The target is a peptidase M10 metallopeptidase domain-containing protein from an unclassified Paenibacillus.

Target sequence: MKKKILSYVLFVSLLSVPTLTYAHTVTETGSESDGYIIGTHAPTKQPKFWWTPGTDQYWKDRLNAGNNSMYSQTSNNLKVVNGTAFETNNYIEALGKQFDTWVARVVTQQSSGQHKDSWHLQFNTKYEDDYTDSQWNGIAQHELGHVFGLRDLYDSSNSAKLMYGYAGSYSGLKTTDLTGLKKIWGF

Starting minibinder sequence: DDESEEIDANGNRVTRRTEKLQIKKDGKLVIVTVNVVQRGDELSFYDEDGNEMPADDAMEYIREANELHATDPDEDYEFKTPEAVEELRKKKQQ

Folding the sequences together gives this model.
């Protein structure tokens, strides 16, 4: 006879790893004409994340390339740091989402004020063959832009920007993308 | 959450935590238990009865719980194909 073992604790919250916060308040949110738009951002400049088990090395290489570009282009300020599932609630993964149209995305799991307290980043392997390795590096950096507080841009005047949400340039931060990050992070 | 730590017979640090994940199944909120175990560099998952779960199944529960409780209405930041973006643009204009 199987025992029904547990007292249920109703858990409204998700993973229980505490998020360390280095508070930074942003009063300007930008616009399409500014070439950056500010949303919520990680609570620290170098948040930790973990790779979900079984994530192919290909995607780790794409993330690492985008992360290195983000770090160098932000004067060594902004990057994500590989940790464990017991150090952070943030994770990165690649999965096939056959019925979804997103190529990659960041999902905010929990937020408080202007902070993305926890998040996950996903590559949609459905589109793996639609982009070159170099383009995937840029897509990875675009998603890191979301982690660090930039929203998508849709006006065609921004078609060359890292944070352009339509097909466009994948070659790293442009001047106004960087201006947006500097306003959030004060570097 | 309950977290414990020990050293196994091979000298590996073993950390474990029980996660009670709230997900939506057939329109109802239900709780799924996932025991998360890290042994050295290896991450594994077990159900309430101690049976090993495939990592993909455990991650699907964790993902569902995280996305159910997402709190920022702007959180669907997506980088779409040109074709998908054009389809979305047409739908938004209707």
């Amino acid at each position: 006879m199987k025992k029904k073992i547990l007292s249920y604790v109703l858990f409204v919250s998700l993973l229980s790893v505490p998020t360390l916060t280095y508070a930074h308040t942003v009063t300007e949110t930008g616009s399409e004409s500014d070439g950056y738009i500010i949303g919520t951002h990680a609570p620290t400049k170098q948040p930790k994340f973990w790779w979900t088990p079984g994530t192919d090395q290909y995607w780790k290489d794409r993330l690492n390339a985008g992360n290195n570009s983000m770090y160098s282009q932000t004067s060594n300020n902004l990057k994500v740091v590989n940790g464990t599932a017991f150090e952070t609630n943030n994770y990165i993964e690649a999965l096939g989402k056959q019925f979804d149209t997103w190529v990659a995305r960041v999902v905010t799991q929990q937020s408080s004020g202007q902070h993305k307290d926890s998040w996950h980043l996903q590559f949609n392997t459905k589109y793996e063959d639609d982009y070159t390795d170099s383009q995937w590096n840029g897509i990875a950096q675009h998603e890191l832009g979301h982690v660090f507080g930039l929203r998508d841009l849709y006006d065609s005047s921004n078609s060359a920007k890292l944070m352009y949400g339509y097909a466009g340039s994948y070659s790293g931060l442009k001047t106004t993308d960087l201006t947006g990050l500097k306003k959030i992070w004060g570097f | 959450d309950d977290e414990s730590e020990e050293i196994d017979a091979n000298g590996n640090r073993v950390t474990r935590r029980t996660e009670k994940l709230q997900i939506k199944k057939d329109g109802k909120l239900v709780i799924v238990t996932v025991n998360v175990v890290q042994r050295g560099d290896e991450l594994s998952f077990y159900d309430e009865d101690g049976n090993e779960m495939p990592a993909d199944d455990a991650m699907e529960y964790i993902r569902e719980a995280n996305e159910l409780h997402a709190t920022d209405p702007d959180e669907d930041y997506e980088f779409k194909t040109p074709e998908a973006v054009e389809e979305l643009r047409k739908k938004k204009q209707q």

All structures and binding effects described here come from computation, not from measurement.

If the binder undergoes the mutation glutamate 3 to aspartate, its complex with the target is predicted to form about as readily. Glu3, on the binder's first strand, rests against target Phe86, which the shorter aspartate only grazes. The pose shifts, and binder Asp76 gains contacts with target Arg151 and Asp152, perhaps offsetting that loss. The starting sequence remains the working design.

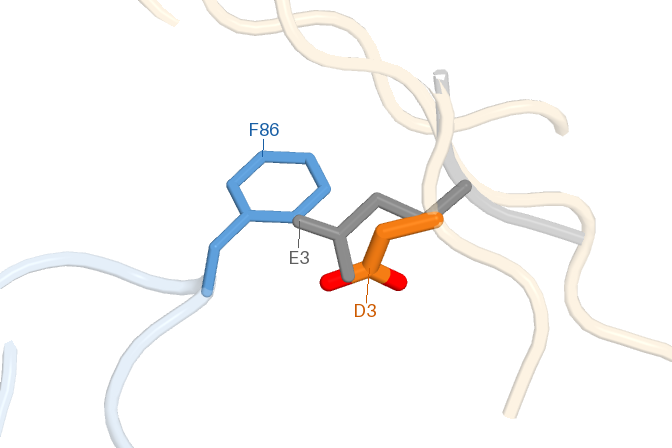
Glutamate 3 to aspartate near target Phe86, with the old side chain gray, the new one orange and target residues blue. Throughout, dashed lines are the polar contacts of just the one model drawn; some don't hold up in repeat predictions, and the text doesn't count them.

Next come lysine 20 to histidine, phenylalanine 45 to threonine and tyrosine 77 to phenylalanine: predicted binding worsens sharply. In the working design, Lys20 hardly meets the target, Phe45 lies against target Pro53, and Tyr77 sits against target His146 and Arg151 while bonding to Val106 through its backbone. The mutant has no reliable modelled placement, so we cannot read its contacts or blame any single mutation.

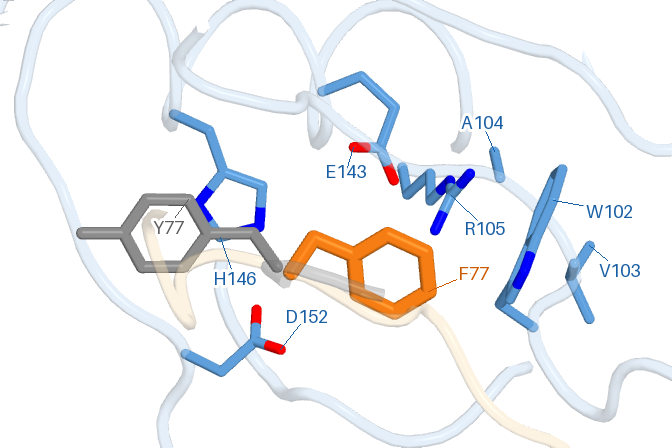
Tyrosine 77 to phenylalanine, with target Arg105, Glu143, His146 and Asp152.

Phenylalanine 79 to leucine: predicted binding improves over the working design. This residue lies on a short binder strand whose backbone hydrogen-bonds to target Val103 and Ala104. Leucine keeps that pairing and the contacts with target Ile139, His142 and Tyr170, gives up packing against Val103, and adds Gly165, Tyr166 and Ala167. A smaller, branched hydrophobe probably fits this pocket better than a flat ring. As the pose shifts, binder Glu78 also gains a salt bridge to target Arg105. Leu79 is carried forward.

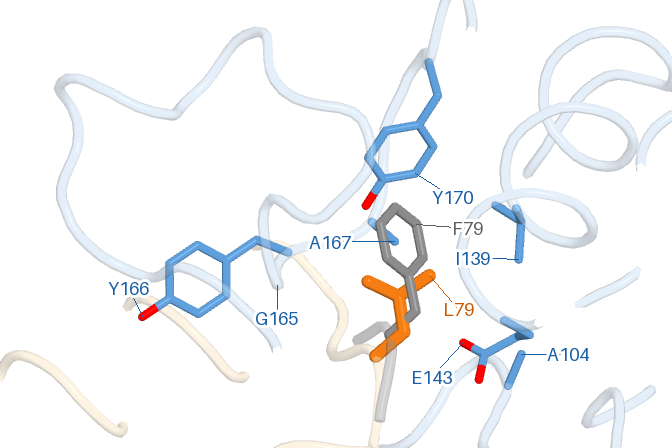
Phenylalanine 79 to leucine among target Ala104, Ile139, Gly165, Tyr166, Ala167 and Tyr170.

Adding arginine 63 to phenylalanine should make binding much weaker, according to the prediction. From the binder's first helix, Arg63 forms a salt bridge with target Glu93 and leans on Leu95. Phenylalanine cannot supply that charge, a plausible cause, although the mutant's placement is too uncertain to inspect.

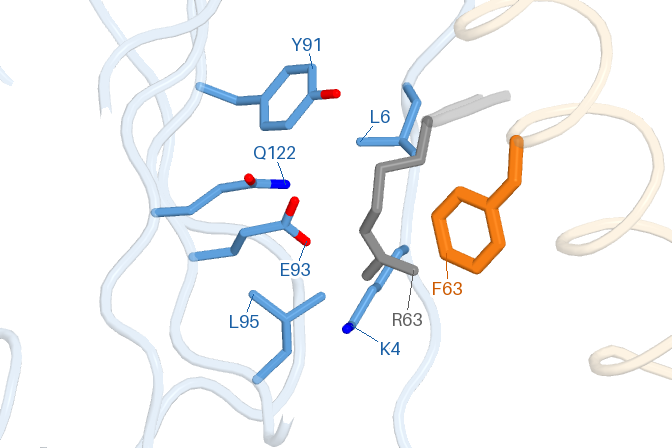
Arginine 63 to phenylalanine near target Tyr91, Glu93 and Leu95.

Honestly, the design with arginine 16 to alanine, arginine 17 to tyrosine and leucine 43 to isoleucine looks like a wash for predicted binding. Position 16 only brushes target Phe86 either way. Tyr17 still lies against Phe86 but lacks arginine's hydrogen bond to the backbone of target Ala85, a bond that binder Gln38 now makes. Ile43 keeps target Trp50 and Pro53 while losing Ala85. This patch seems to tolerate some rearrangement, but the working design stays unchanged.

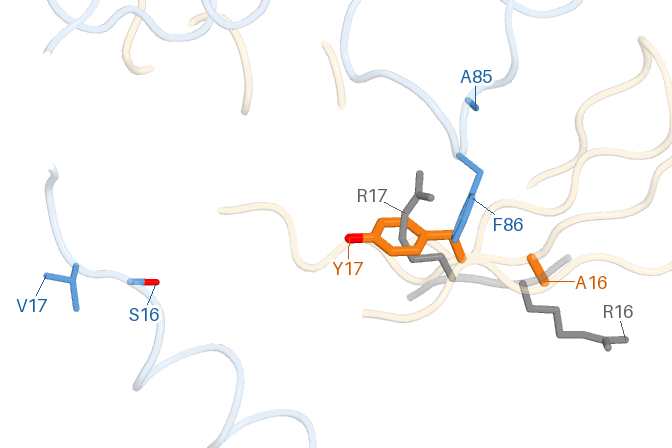
Arginine 17 to tyrosine and arginine 16 to alanine beside target Ala85 and Phe86.

If the binder takes arginine 63 to tryptophan, the complex is expected to form far less readily. The salt bridge to target Glu93 and the contact with Leu95 disappear, and the large ring merely skims target Tyr91, Arg105, His120 and Gln122. New contacts around binder residues 81 to 86 do not compensate. Both aromatic replacements suggest that bulk cannot stand in for arginine's charge and reach.

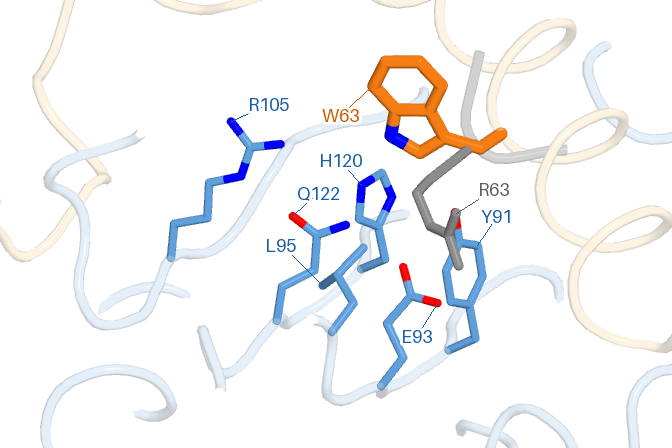
Arginine 63 to tryptophan, with target Tyr91, Glu93, Leu95, Arg105, His120 and Gln122.

Now consider glutamate 78 to proline: predicted binding worsens. Glu78, on the binder's short strand, lies against target Trp102 and Arg105 and pairs with the arginine's charge. Proline retains only Trp102. Losing Arg105 is the likely cost, and proline's constrained backbone may also suit a strand poorly.

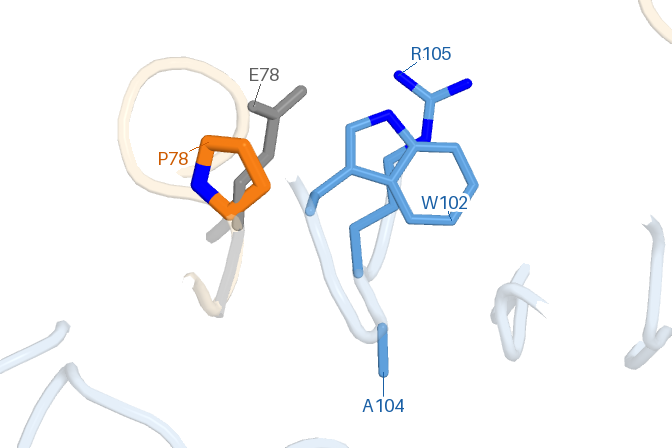
Glutamate 78 to proline beside target Trp102, Ala104 and Arg105.

Glutamate 6 to threonine with threonine 81 to serine: computed binding improves on the working design. Position 6 makes no lasting target contact in either form. In the loop after the short strand, Thr81 simply rests against target Tyr127, whereas Ser81 also hydrogen-bonds to it and to the backbone of target Thr101. Dropping a methyl group may let the loop settle closer. Elsewhere, binder Tyr77 bonds to target Lys116, and binder Lys80 reaches target Tyr154. Serine is the more obvious explanation, but it is not tested alone, and both mutations join the working design.

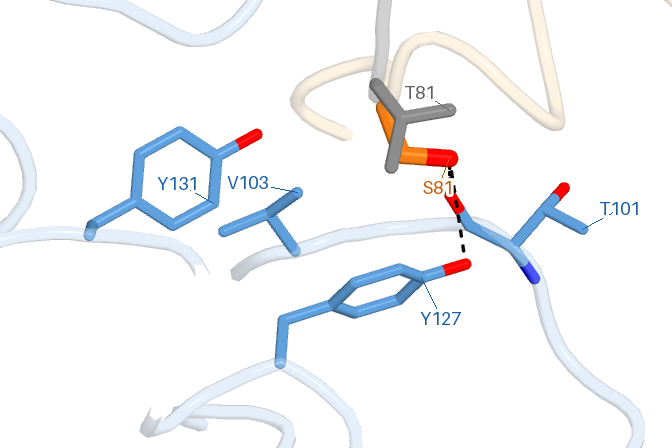
Threonine 81 to serine, with target Thr101, Val103, Tyr127 and Tyr131.

Adding leucine 21 to aspartate should weaken the modelled binding. Neither residue, on the binder's second strand, keeps a steady hold on the target. Binder Tyr77 loses its bond to target Lys116 while binder Asn66 gains one to target Tyr91, which does not clearly explain the result. Aspartate is a poor strand former and might unsettle the binder's own fold.

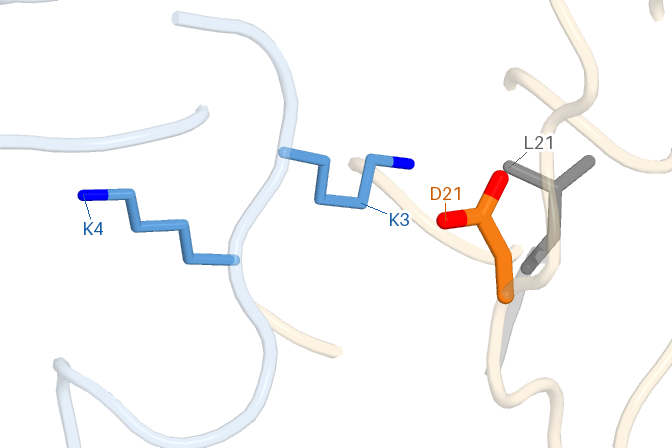
Leucine 21 to aspartate, with target Lys3 and Lys4.

The leucine 79 to lysine mutant looks like a step backward for predicted binding. The strand pairing survives, and lysine hydrogen-bonds to the backbone of target Tyr164, Tyr166 and Ser169. However, it no longer packs against target Ile139, Gly165, Ala167 or Tyr170, and binder Glu67 loses target His120. Burying a charge means stripping away its water, a cost these new bonds probably fail to repay.

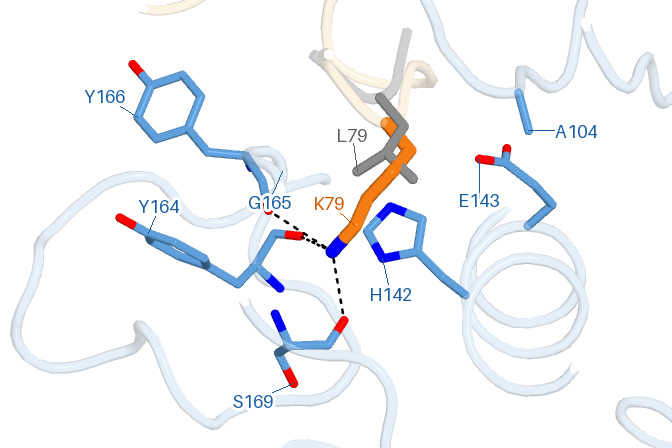
Leucine 79 to lysine among target His142, Glu143, Tyr164, Tyr166 and Ser169.

If the binder undergoes arginine 17 to methionine and isoleucine 62 to arginine, the complex is predicted to form much less readily. Met17 stays against target Phe86 but cannot bond to the Ala85 backbone. On the first helix, Ile62 scarcely reaches target Tyr91, while Arg62 presses against both Tyr91 and Trp50. Binder Glu67 loses target His120, and binder Asp72 its bond to target Thr40. The earlier Tyr17 design lacked the same Ala85 bond and held steady, so suspicion leans toward Arg62, though neither mutation is isolated.

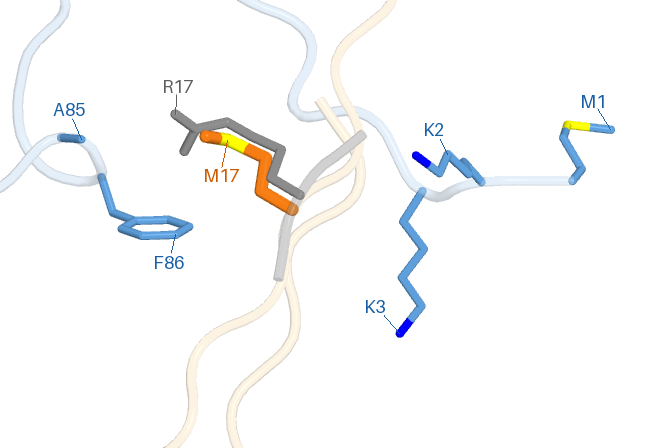
Arginine 17 to methionine near target Ala85 and Phe86.

The next design combines alanine 70 to glutamate with glutamate 78 to alanine: predicted binding worsens. Glu70, in a binder loop, makes fuller contact with target Val107 than alanine does. Ala78 keeps target Trp102 but loses Arg105, as proline did. That shared loss is a plausible cause, despite a new salt bridge between binder Asp74 and target Arg151.

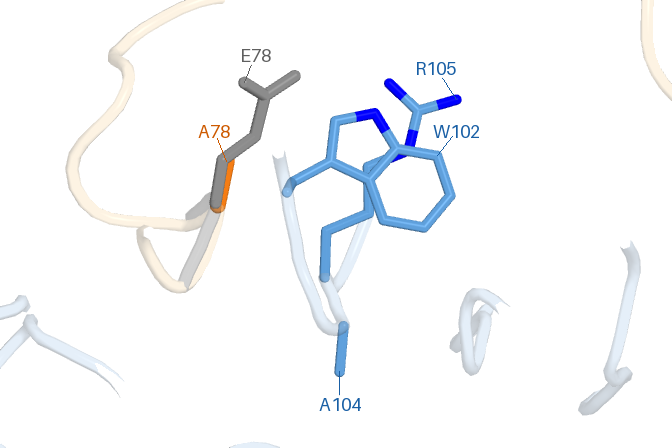
Glutamate 78 to alanine beside target Trp102, Ala104 and Arg105.

Threonine 15 to leucine, glutamine 38 to methionine and glutamate 75 to proline: predicted binding improves over the working design. Leu15 and Met38, on the binder's sheet, replace polar side chains against target Phe86, and Met38 also reaches target Thr84. Greasier partners should suit that aromatic ring. Pro75 rests on target Arg151, where glutamate had no steady contact, and may stiffen its loop, as binder Pro73 and Asp74 gain contacts with target Thr40. Binder Leu79 does lose target Tyr170. The credit cannot be divided, and all three mutations are kept.

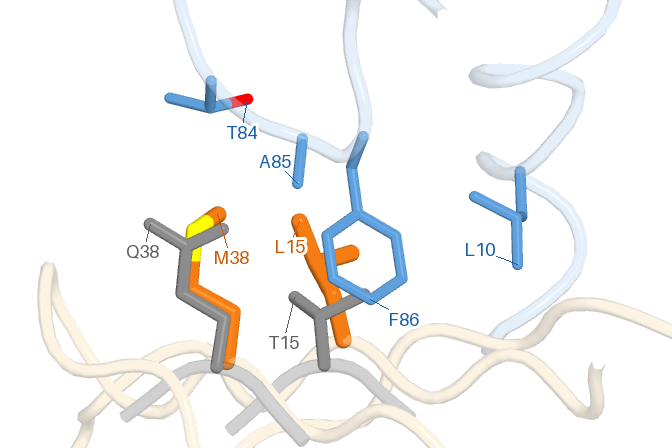
Glutamine 38 to methionine and threonine 15 to leucine around target Thr84, Ala85 and Phe86.

Adding leucine 43 to methionine, glutamate 78 to aspartate and glutamate 83 to isoleucine is expected to make binding weaker. Met43 preserves leucine's contacts. Asp78 keeps the negative charge but loses target Arg105, presumably because it is too short. On the binder's second helix, Glu83 forms a salt bridge with target Lys126, bonds to Tyr127 and touches Thr101, and isoleucine does none of this. Either lost salt bridge could matter.

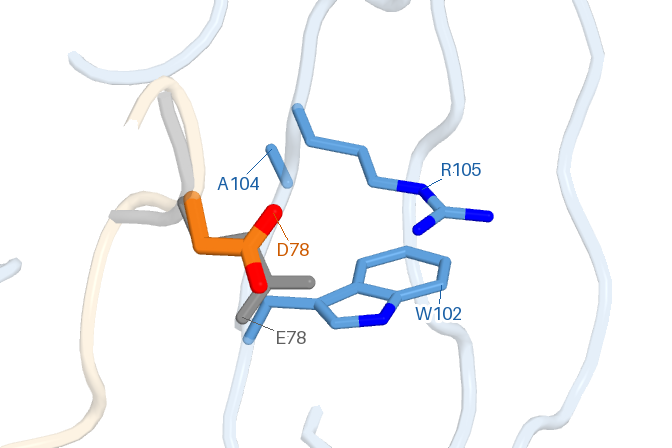
Glutamate 78 to aspartate, with target Trp102, Ala104 and Arg105.

Honestly, the design with arginine 63 to isoleucine and glutamate 78 to methionine looks like a large step backward for computed binding. Ile63 leaves target Glu93 and Leu95 for Trp50, Thr52 and Tyr91. Met78 still lies against target Trp102 and Arg105, but carries no charge. Each mutation removes a salt bridge, and hydrophobic contact apparently cannot make up the combined loss.

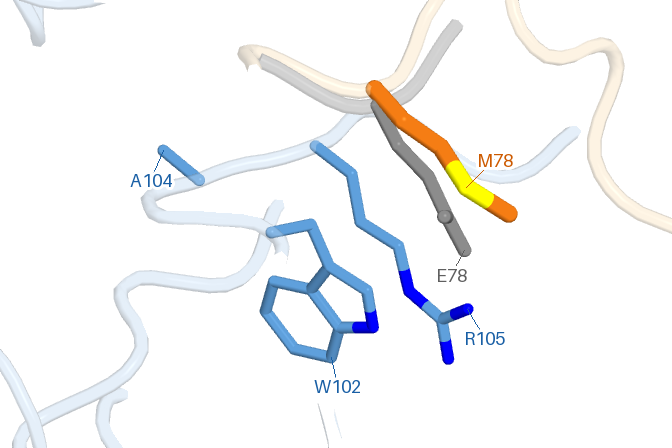
Glutamate 78 to methionine against target Trp102 and Arg105.

If the binder takes arginine 17 to lysine and arginine 63 to glutamate, the complex is predicted to form far less readily. Lys17 reproduces arginine's contacts with target Ala85 and Phe86. Glu63, however, puts a negative charge beside target Glu93, turning attraction into repulsion. That is the likelier cause, in line with the other replacements of Arg63.

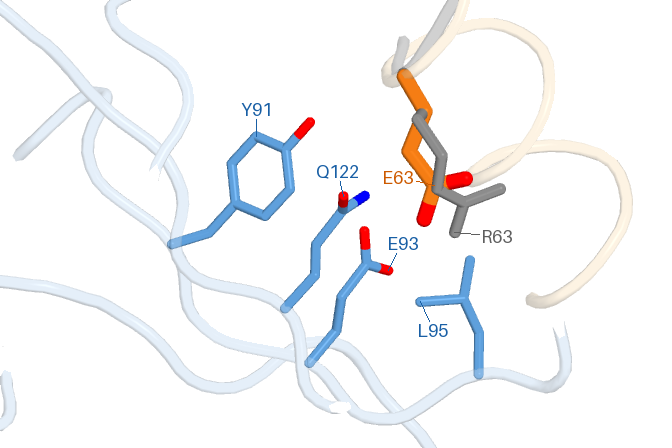
Arginine 63 to glutamate near target Tyr91, Glu93, Leu95 and Gln122.

Now take glutamate 3 to aspartate, isoleucine 62 to methionine and glutamate 78 to tyrosine: predicted binding worsens. Asp3 stays against target Phe86, while Met62 loses isoleucine's faint touch on target Tyr91. Tyr78 lies against target Trp102 and Arg105 and hydrogen-bonds to the arginine, but a neutral hydroxyl may be a poor substitute for a salt bridge. Binder Glu67 also loses target His120, so the cause remains unsettled.

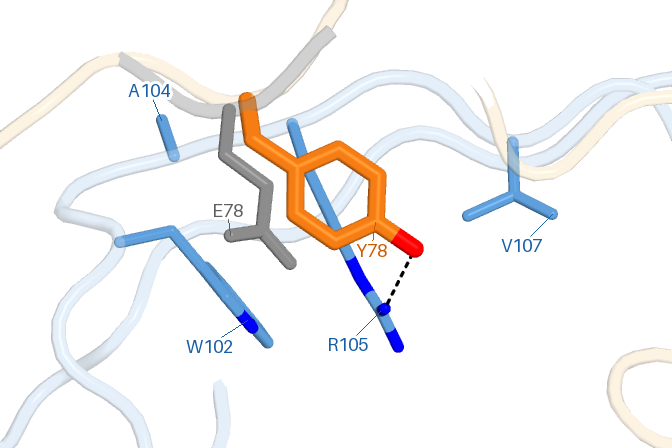
Glutamate 78 to tyrosine among target Trp102, Ala104, Arg105 and Val107.

Alanine 55 to serine, proline 75 to arginine and tyrosine 77 to phenylalanine: predicted binding deteriorates sharply versus the working design. Ser55, on the first helix, keeps its contact with target Pro53. Arg75 loses proline's seat on target Arg151, perhaps repelled by the like charge. Phe77 moves from target Arg105 to Val106, and binder Glu67 loses target His120. Both designs containing Phe77 fare badly, but each carries other mutations.

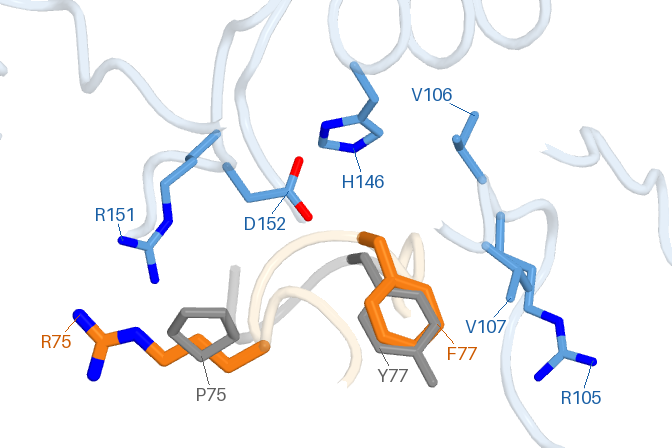
Tyrosine 77 to phenylalanine and proline 75 to arginine, with target Arg105, Val106, His146 and Arg151.

The best design overall carries Thr6, Leu15, Met38, Pro75, Leu79 and Ser81. It is predicted to bind far better than the starting design, and its interface is modelled with confidence.

Final sequence: DDESETIDANGNRVLRRTEKLQIKKDGKLVIVTVNVVMRGDELSFYDEDGNEMPADDAMEYIREANELHATDPDPDYELKSPEAVEELRKKKQQ

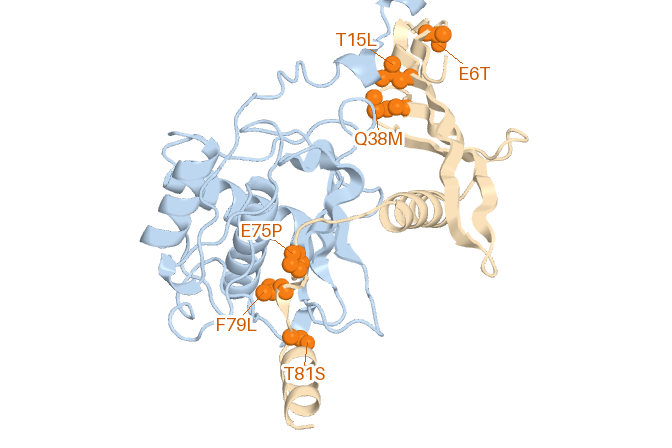
The whole final complex, with the target pale blue, the binder pale orange and side chains that differ from the start as orange spheres.

For this target, the predictions favor a short binder strand paired with target Val103 and Ala104, with leucine at position 79 filling the pocket around target Ile139, His142 and Tyr166. Leucine does better there than either phenylalanine or lysine. They also favor arginine at binder position 63 facing target Glu93, and glutamate at 78 facing target Arg105. Every design that replaces Arg63 has much weaker predicted binding, and every one that replaces Glu78 loses ground too, although most of the latter include other mutations.

With less certainty, because the mutations come in groups, the predictions favor a small hydroxyl side chain at binder position 81 near target Thr101 and Tyr127, glutamate at 83 for target Lys126, proline at 75 against target Arg151, and hydrophobic residues at 15 and 38 around target Phe86. Binder positions 3, 16, 17 and 43 appear more forgiving. The changes to avoid are removing or reversing the charges at 63 and 78, shortening Glu78, placing a charge in the Leu79 pocket, and putting aspartate at 21. Arginine at 62 or 75 and phenylalanine at 77 also deserve caution, though none is tested alone.